Fitting a nanobody to a bacterial molybdenum cofactor carrier

The surface this nanobody covers is mostly helical, a patch of greasy side chains interspersed with arginines and aspartates. It belongs to a bacterial molybdenum cofactor carrier. The structures and binding effects described here all come from computation, not experiment.

The target: MPTIERIRSGGQTGADRGALDAARDAGIPITGWCPRGGWAEDAPDPPGVRAAYPELTETDTDDPADRTIRNVRDADATLIVVPAEAWHSPGTDLTRQAALRLGRPVLTLADDDLAPVTAWLETVGCRELNVAGPRESQAPGIHARTREVVRRLLRE

The starting nanobody: EVQLVESGGGTVQPGGSLRLSCEVSGTNVIIYFEGWDRQAPGKQRELVATITSDDYTRYADSVKGRFAISRDKDKNTVYLEMNNLKPEDTAVYYCDVFYLTYRDGSTAESWGQGTQVTVSS

Computed backbone of the complex, before any changes:
Amino acid sequence: MPTIERIRSGGQTGADRGALDAARDAGIPITGWCPRGGWAEDAPDPPGVRAAYPELTETDTDDPADRTIRNVRDADATLIVVPAEAWHSPGTDLTRQAALRLGRPVLTLADDDLAPVTAWLETVGCRELNVAGPRESQAPGIHARTREVVRRLLRE
Amino acid sequence: EVQLVESGGGTVQPGGSLRLSCEVSGTNVIIYFEGWDRQAPGKQRELVATITSDDYTRYADSVKGRFAISRDKDKNTVYLEMNNLKPEDTAVYYCDVFYLTYRDGSTAESWGQGTQVTVSS
Repeated sequence: MPTIERIRSGGQTGADRGALDAARDAGIPITGWCPRGGWAEDAPDPPGVRAAYPELTETDTDDPADRTIRNVRDADATLIVVPAEAWHSPGTDLTRQAALRLGRPVLTLADDDLAPVTAWLETVGCRELNVAGPRESQAPGIHARTREVVRRLLRE
Repeated sequence: EVQLVESGGGTVQPGGSLRLSCEVSGTNVIIYFEGWDRQAPGKQRELVATITSDDYTRYADSVKGRFAISRDKDKNTVYLEMNNLKPEDTAVYYCDVFYLTYRDGSTAESWGQGTQVTVSS
């Protein structure tokens, strides 16, 4: 069984934040790149998300895309949590494209069946997992869902 | 909208070198990735090299150490230097980009018409 040792995300509301909160609840270290000033939709002013999540490191740009690319690059794998199978957004499209171009494993989870996710993490041998998905404003409830998904993955 | 114009293809002998160029033009876009793909007859298109907005590069295993991707932001041009070419490198080479358009906030991938590289003795 793979043991996830660290959770990475960009710190944005929704899936990003849910993953960090689940890791913190489980006592698992967190890390990640966030935009300059720690910007997130609920924390627009510096130090932004870093006030509550000082483990995150700012990129040198305001563009969230840069931190998204870096988080995919720096993790062993990326899990994208979405509310539905046909979900598309610029952020999830970018995450998926980054994984493909950088040769990093990526899996999209649209339901509550974690068995394929667990099998995938074992196959990858993932120790540091990047977690991505929509902002809370785009998909209300995705924070709580991602927090539950990651909680279950960290407990096996 | 993004337009891509590749050049620099041709026929060379094994061990030879070529430099491909791709001039990238477009308004109201942010380029996230630039790269080169290739497609040999009867095969699927494969990624050869990519460069990220922060200058991180990645290469297919088959070309590592022989090919180098670079870009000149002042000229909006992406290059692929190909050295020690082998017959198996024969393919149509496509420049590609992944970008965000400001017009509707969507992302897209585009590629050019391709340039032929032929390696034969």

Residues are numbered straight along each chain, without an antibody numbering scheme. Each candidate is built on and compared with the baseline, the best design so far.

Is it true that swapping Ile30 to Leu, Phe33 to Val and Gly105 to Ala would leave binding unaffected? No, predicted binding drops sharply, and no reliable bound arrangement emerges. The binder's Ile30 and Gly105 only graze the target, whereas Phe33 in CDR1 rests against the target's Ile69, Gln97, Ala98 and Arg101. Shrinking that ring is the likeliest cause, though the three swaps cannot be separated.

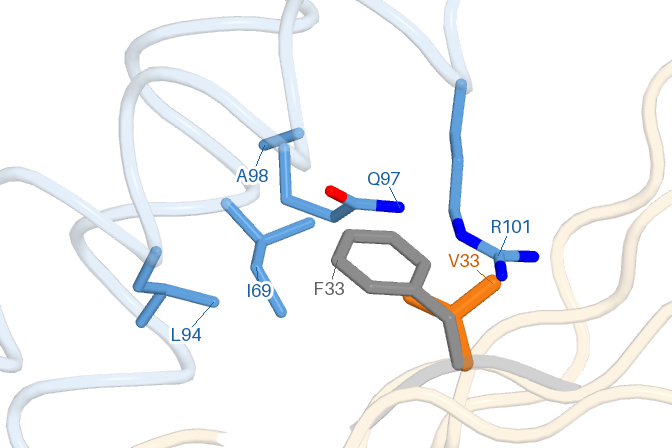
Phe33 to Val, overlaid on the earlier pose near the target's Ile69, Ala98 and Arg101, with the old side chain gray, the new one orange and target residues blue. Only one of the repeated predictions is pictured each time, with dashes for its possible hydrogen bonds; a bond that most other predictions lack is treated as absent in the text.

Would swapping Thr52 to Ser and Tyr56 to Val be a step backward? No, it is a predicted step forward. Both smaller CDR2 residues keep their target partners, Ile69 for Ser52, and Arg73 and Leu102 for Val56. The binder's Leu100 now reaches the target's Pro90, while its Asp54 loses a salt bridge to the target's Arg73. Trimming CDR2 may let the nanobody settle differently, and both swaps enter the baseline.

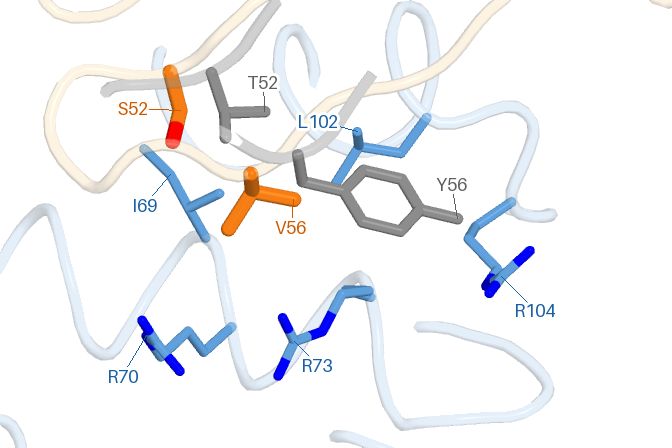
Tyr56 to Val and Thr52 to Ser beside the target's Ile69, Arg73 and Leu102.

Is swapping Thr50 to Ser and Arg58 to Leu likely to make the binder stickier? No, likely far less sticky. In CDR2, Thr50 hydrogen bonds to the target's Arg101, and Arg58 bonds to that residue's backbone. The replacements still touch Arg101, but both bonds disappear, which may explain the loss.

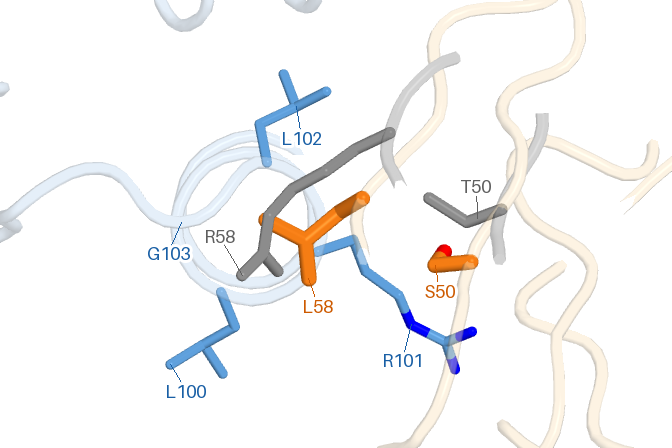
Arg58 to Leu and Thr50 to Ser near the target's Arg101 and Leu102.

What should we expect from swapping Arg58 to Phe and Thr107 to Met? Binding is likely much impaired. Phe58 still lies against the target's Leu102 and Gly103, and Met107 in CDR3 against its Pro90 and Asp93. Neither keeps its predecessor's hydrogen bond, to the target's Arg101 and Asp93 respectively, and the binder's Thr50 lets go of Arg101 too. Greasy contact seems a poor substitute here.

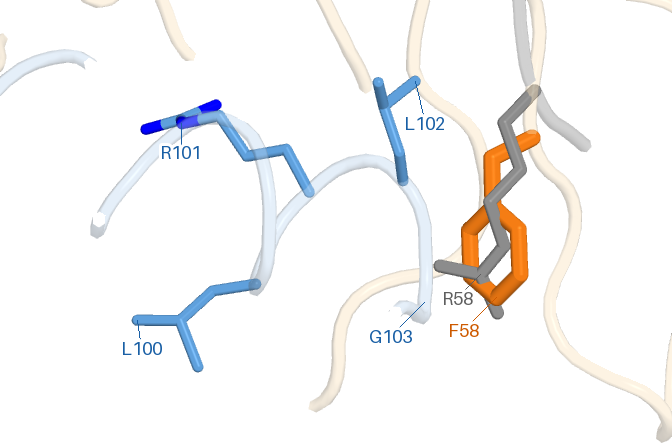
Arg58 to Phe beside the target's Arg101, Leu102 and Gly103.

After swapping Arg58 to Trp and Glu109 to Asp, how well does the nanobody bind? Probably less well than before. Trp58 covers the target's Arg101, Leu102 and Gly103 without making the backbone bond. In CDR3, the shorter Asp109 keeps a salt bridge to the target's Arg101 but loses a hydrogen bond to its Gln97. Either swap could be responsible.

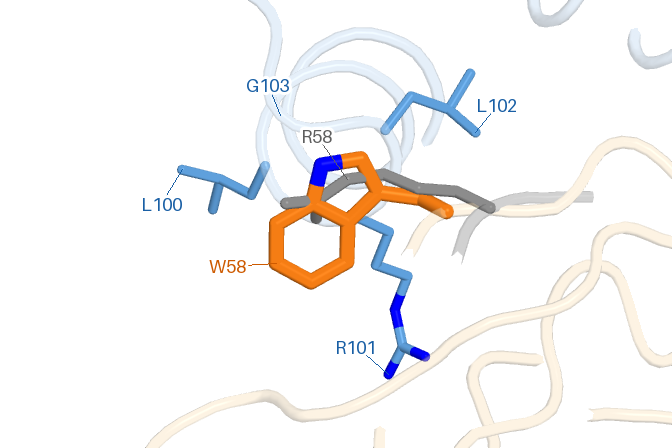
Arg58 to Trp against the target's Arg101, Leu102 and Gly103.

True or false: swapping Tyr32 to Asp, Phe33 to Tyr and Leu100 to Ala changes binding very little? False; predicted binding deteriorates badly, with no dependable pose. In the baseline, Tyr32 covers the target's Ala65 and Leu94, Phe33 its Ile69 and Ala98, and Leu100 its Pro90. Adding a charge and a hydroxyl while removing bulk plausibly spoils this greasy contact.

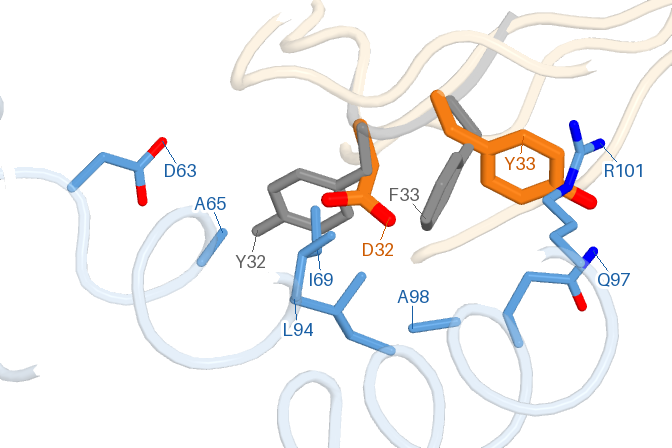
Phe33 to Tyr and Tyr32 to Asp, overlaid on the earlier pose near the target's Ala65, Ile69 and Leu94.

Would swapping Phe33 to Leu and Arg58 to Ile leave binding untouched? No, it is predicted to fall steeply, and the nanobody cannot be placed with confidence. The swaps remove an aromatic ring and a backbone hydrogen bond, both at the target's Arg101, so the blame is hard to divide.

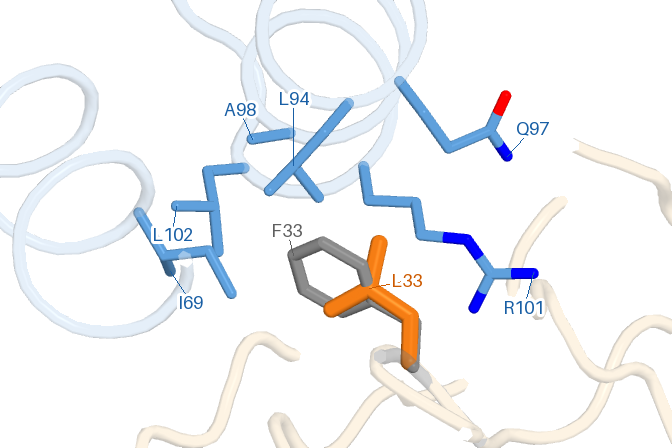
Phe33 to Leu, overlaid on the earlier pose near the target's Ile69, Ala98 and Arg101.

Would swapping Arg58 to Gly and Glu109 to Thr set the binder back? No, predicted binding moves forward, and both swaps join the baseline. Gly58 and Thr109 hardly touch the target, giving up the backbone bond and salt bridge to its Arg101 and the hydrogen bond to its Gln97. The contacts do not explain this gain. They do show that Arg58's bond is dispensable, so its loss alone cannot account for the earlier setbacks.

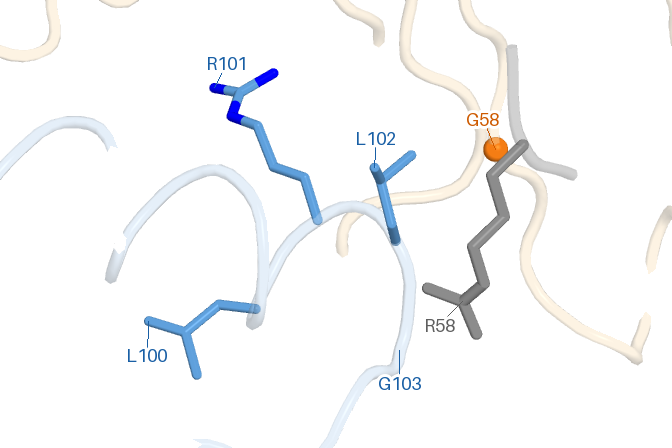
Arg58 to Gly near the target's Arg101 and Leu102.

Is the binder likely to be stickier after swapping Phe33 to Leu, Gly35 to Ser and Val56 to Leu? No, likely less sticky. Ser35 in CDR1 gains a hydrogen bond to the target's Arg101, but the binder's Thr50 loses its own. Leu33 no longer reaches the target's Ile69 or Leu94, and Leu56 slips off its Leu102. One bond is traded for another while the nonpolar fit apparently loosens.

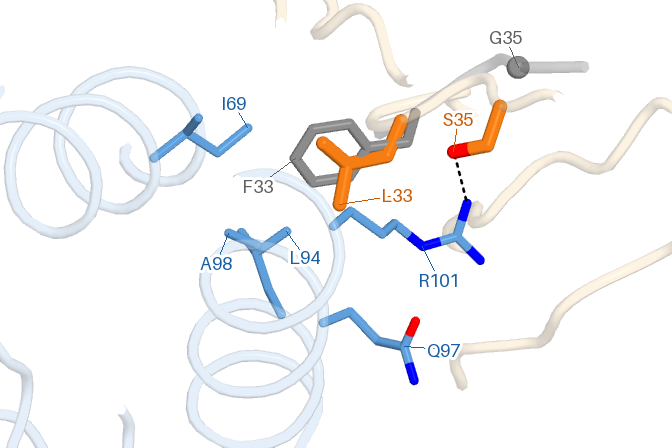
Phe33 to Leu and Gly35 to Ser around the target's Ile69, Leu94 and Arg101.

How should swapping Asp96 to Gly and Gly105 to Ser compare with the baseline? Binding is likely impaired. Asp96 in CDR3 supplies the remaining salt bridge to the target's Arg101, and glycine makes no lasting contact. Ser105 merely brushes the target's Pro90, as Gly105 does, so the missing charge pair is the natural suspect.

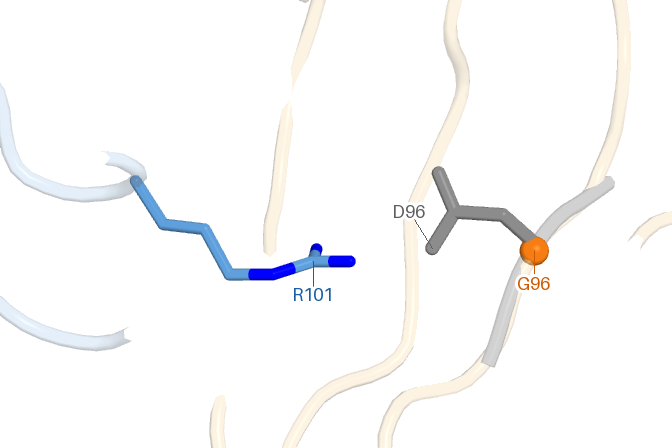
Asp96 to Gly opposite the target's Arg101.

After swapping Ile30 to Lys, Glu34 to Thr and Asp54 to Gly, how well does it bind? Probably better than before. Lys30 in CDR1 forms a new salt bridge with the target's Asp63. Asp54 in CDR2 pairs with the target's Arg70 but sits close to its like-charged Asp66; glycine removes that repulsion and bonds to Arg70 through its backbone. The binder's Ser53 loses a bond to Asp66, and position 34 stays marginal. Better charge matching may explain the gain, and all three swaps carry forward.

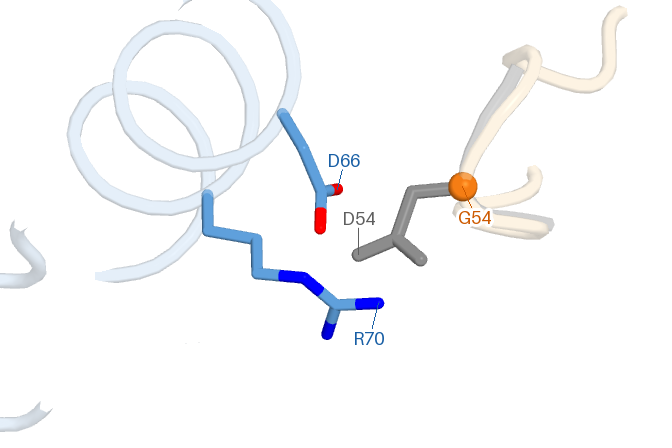
Asp54 to Gly beside the target's Asp66 and Arg70.

True or false: swapping Tyr32 to Phe and Val56 to Ile makes little difference? True, as predicted, and the baseline stays. Phe32 covers the target's Ala65 and Leu94 just as tyrosine does, suggesting the hydroxyl adds little. Ile56 keeps the target's Ile69, Arg70 and Leu102 but not Arg73, and the binder's Gly54 loses its bond at no evident net cost.

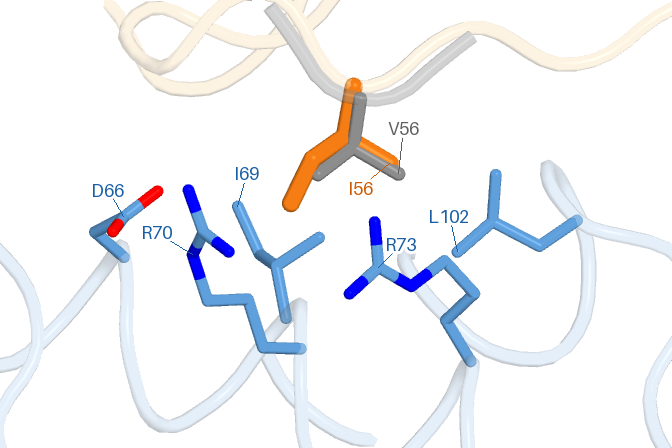
Val56 to Ile among the target's Ile69, Arg70, Arg73 and Leu102.

Is it true that swapping Thr50 to Gln, Gly54 to Arg and Phe98 to Gln would leave binding unaffected? No, predicted binding plunges, and no trustworthy pose remains. Phe98 in CDR3 normally lies over the target's Asp93, Leu94 and Gln97. Losing that ring, disturbing Thr50's bond and putting a positive charge near the target's Arg70 could each hurt.

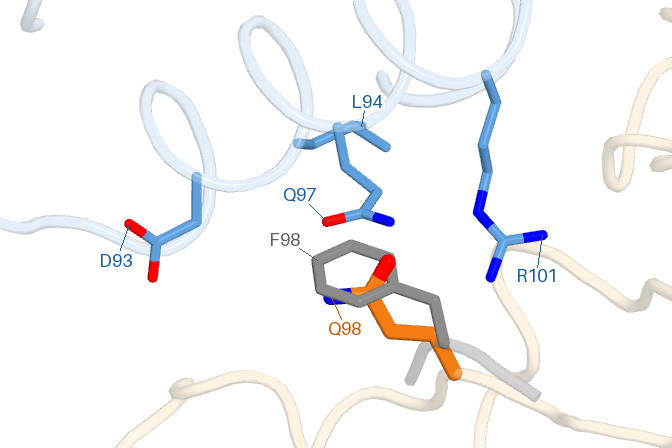
Phe98 to Gln, overlaid on the earlier pose near the target's Asp93, Leu94 and Gln97.

Would swapping Val56 to Gln and Thr107 to His be a step backward? Yes, modelled binding worsens greatly. Polar Gln56 loses contact with the target's Arg70 and Leu102, while His107 stays near its Pro90 and Asp93 without threonine's hydrogen bond. The binder's Gly54 also loses its bond. Both swapped positions may prefer a compact, branched side chain.

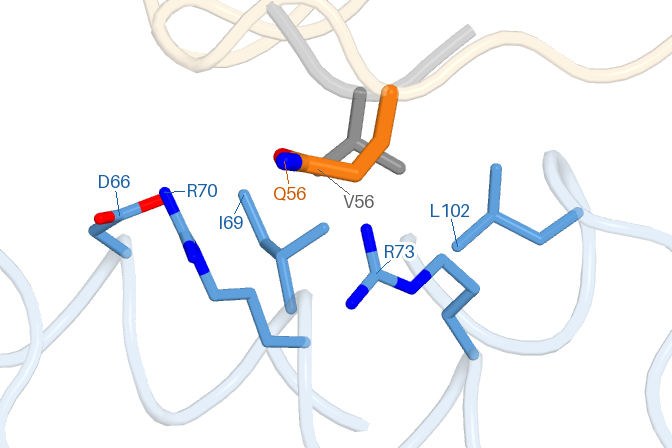
Val56 to Gln near the target's Ile69, Arg70, Arg73 and Leu102.

Is swapping Tyr32 to Phe and Gly54 to Leu likely to make the binder stickier? No, likely less sticky. Phe32 keeps its contacts and has appeared in a neutral candidate, so suspicion falls on Leu54. It presses on the target's Asp66 and loses the backbone bond to Arg70, while the binder's Ser52 comes off the target's Ile69. Bulk here may push CDR2 away.

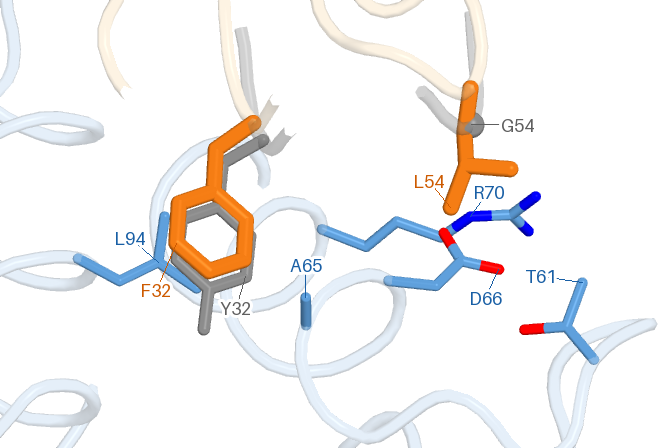
Tyr32 to Phe and Gly54 to Leu near the target's Ala65, Asp66, Arg70 and Leu94.

What is the expected result of swapping Tyr32 to Trp and Thr34 to Glu? Binding is likely comparable, so the baseline stands. Trp32 adds the target's Pro90 to its contacts with Ala65 and Leu94, without clear benefit. Glu34, like threonine, only skims the target's Arg101.

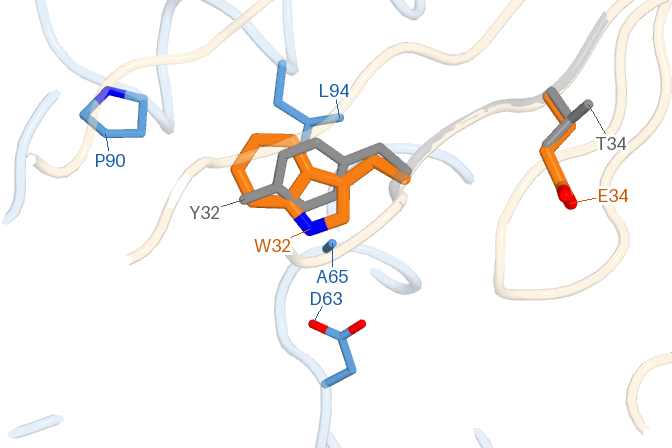
Tyr32 to Trp and Thr34 to Glu, shown with the target's Ala65, Pro90 and Leu94.

The best design overall carries Lys30, Thr34, Ser52, Gly54, Val56, Gly58 and Thr109. It has a confidently modelled interface and is predicted to bind far better than the start.

Its sequence: EVQLVESGGGTVQPGGSLRLSCEVSGTNVKIYFTGWDRQAPGKQRELVATISSGDVTGYADSVKGRFAISRDKDKNTVYLEMNNLKPEDTAVYYCDVFYLTYRDGSTATSWGQGTQVTVSS

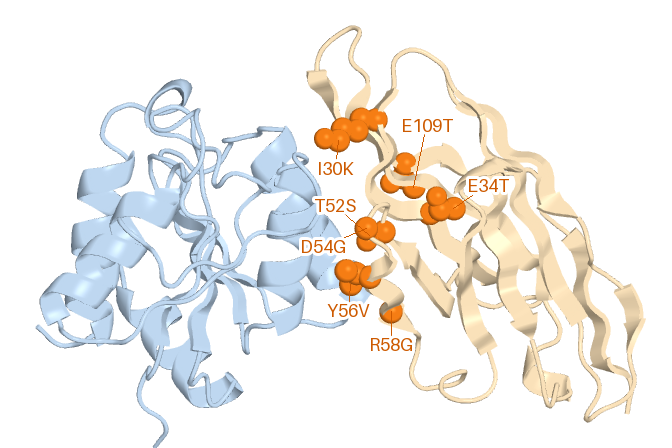
The final complex, with the target pale blue, the binder pale orange and side chains that differ from the start as orange spheres.

The predictions favor a binder that surrounds the target's Arg101, using Asp96 for a salt bridge, Thr50 for a hydrogen bond, and Phe33 and framework Leu47 for packing. The target's nonpolar Ala65, Ile69, Pro90, Leu94 and Ala98 suit the binder's Phe33, Phe98, Leu100 and an aromatic ring at 32. Polar partners complete the fit, with the binder's Lys30 facing the target's Asp63 and its Thr107 bonding to Asp93.

In CDR2, the predictions favor small residues: serine at 52, glycine at 54 and 58, and valine or isoleucine at 56. They argue against bulky greasy residues at 54 and 58, a negative charge beside the target's Asp66, and replacing Phe33, Thr50, Asp96 or Thr107. Since every candidate combines swaps, each preference for a single position remains an inference.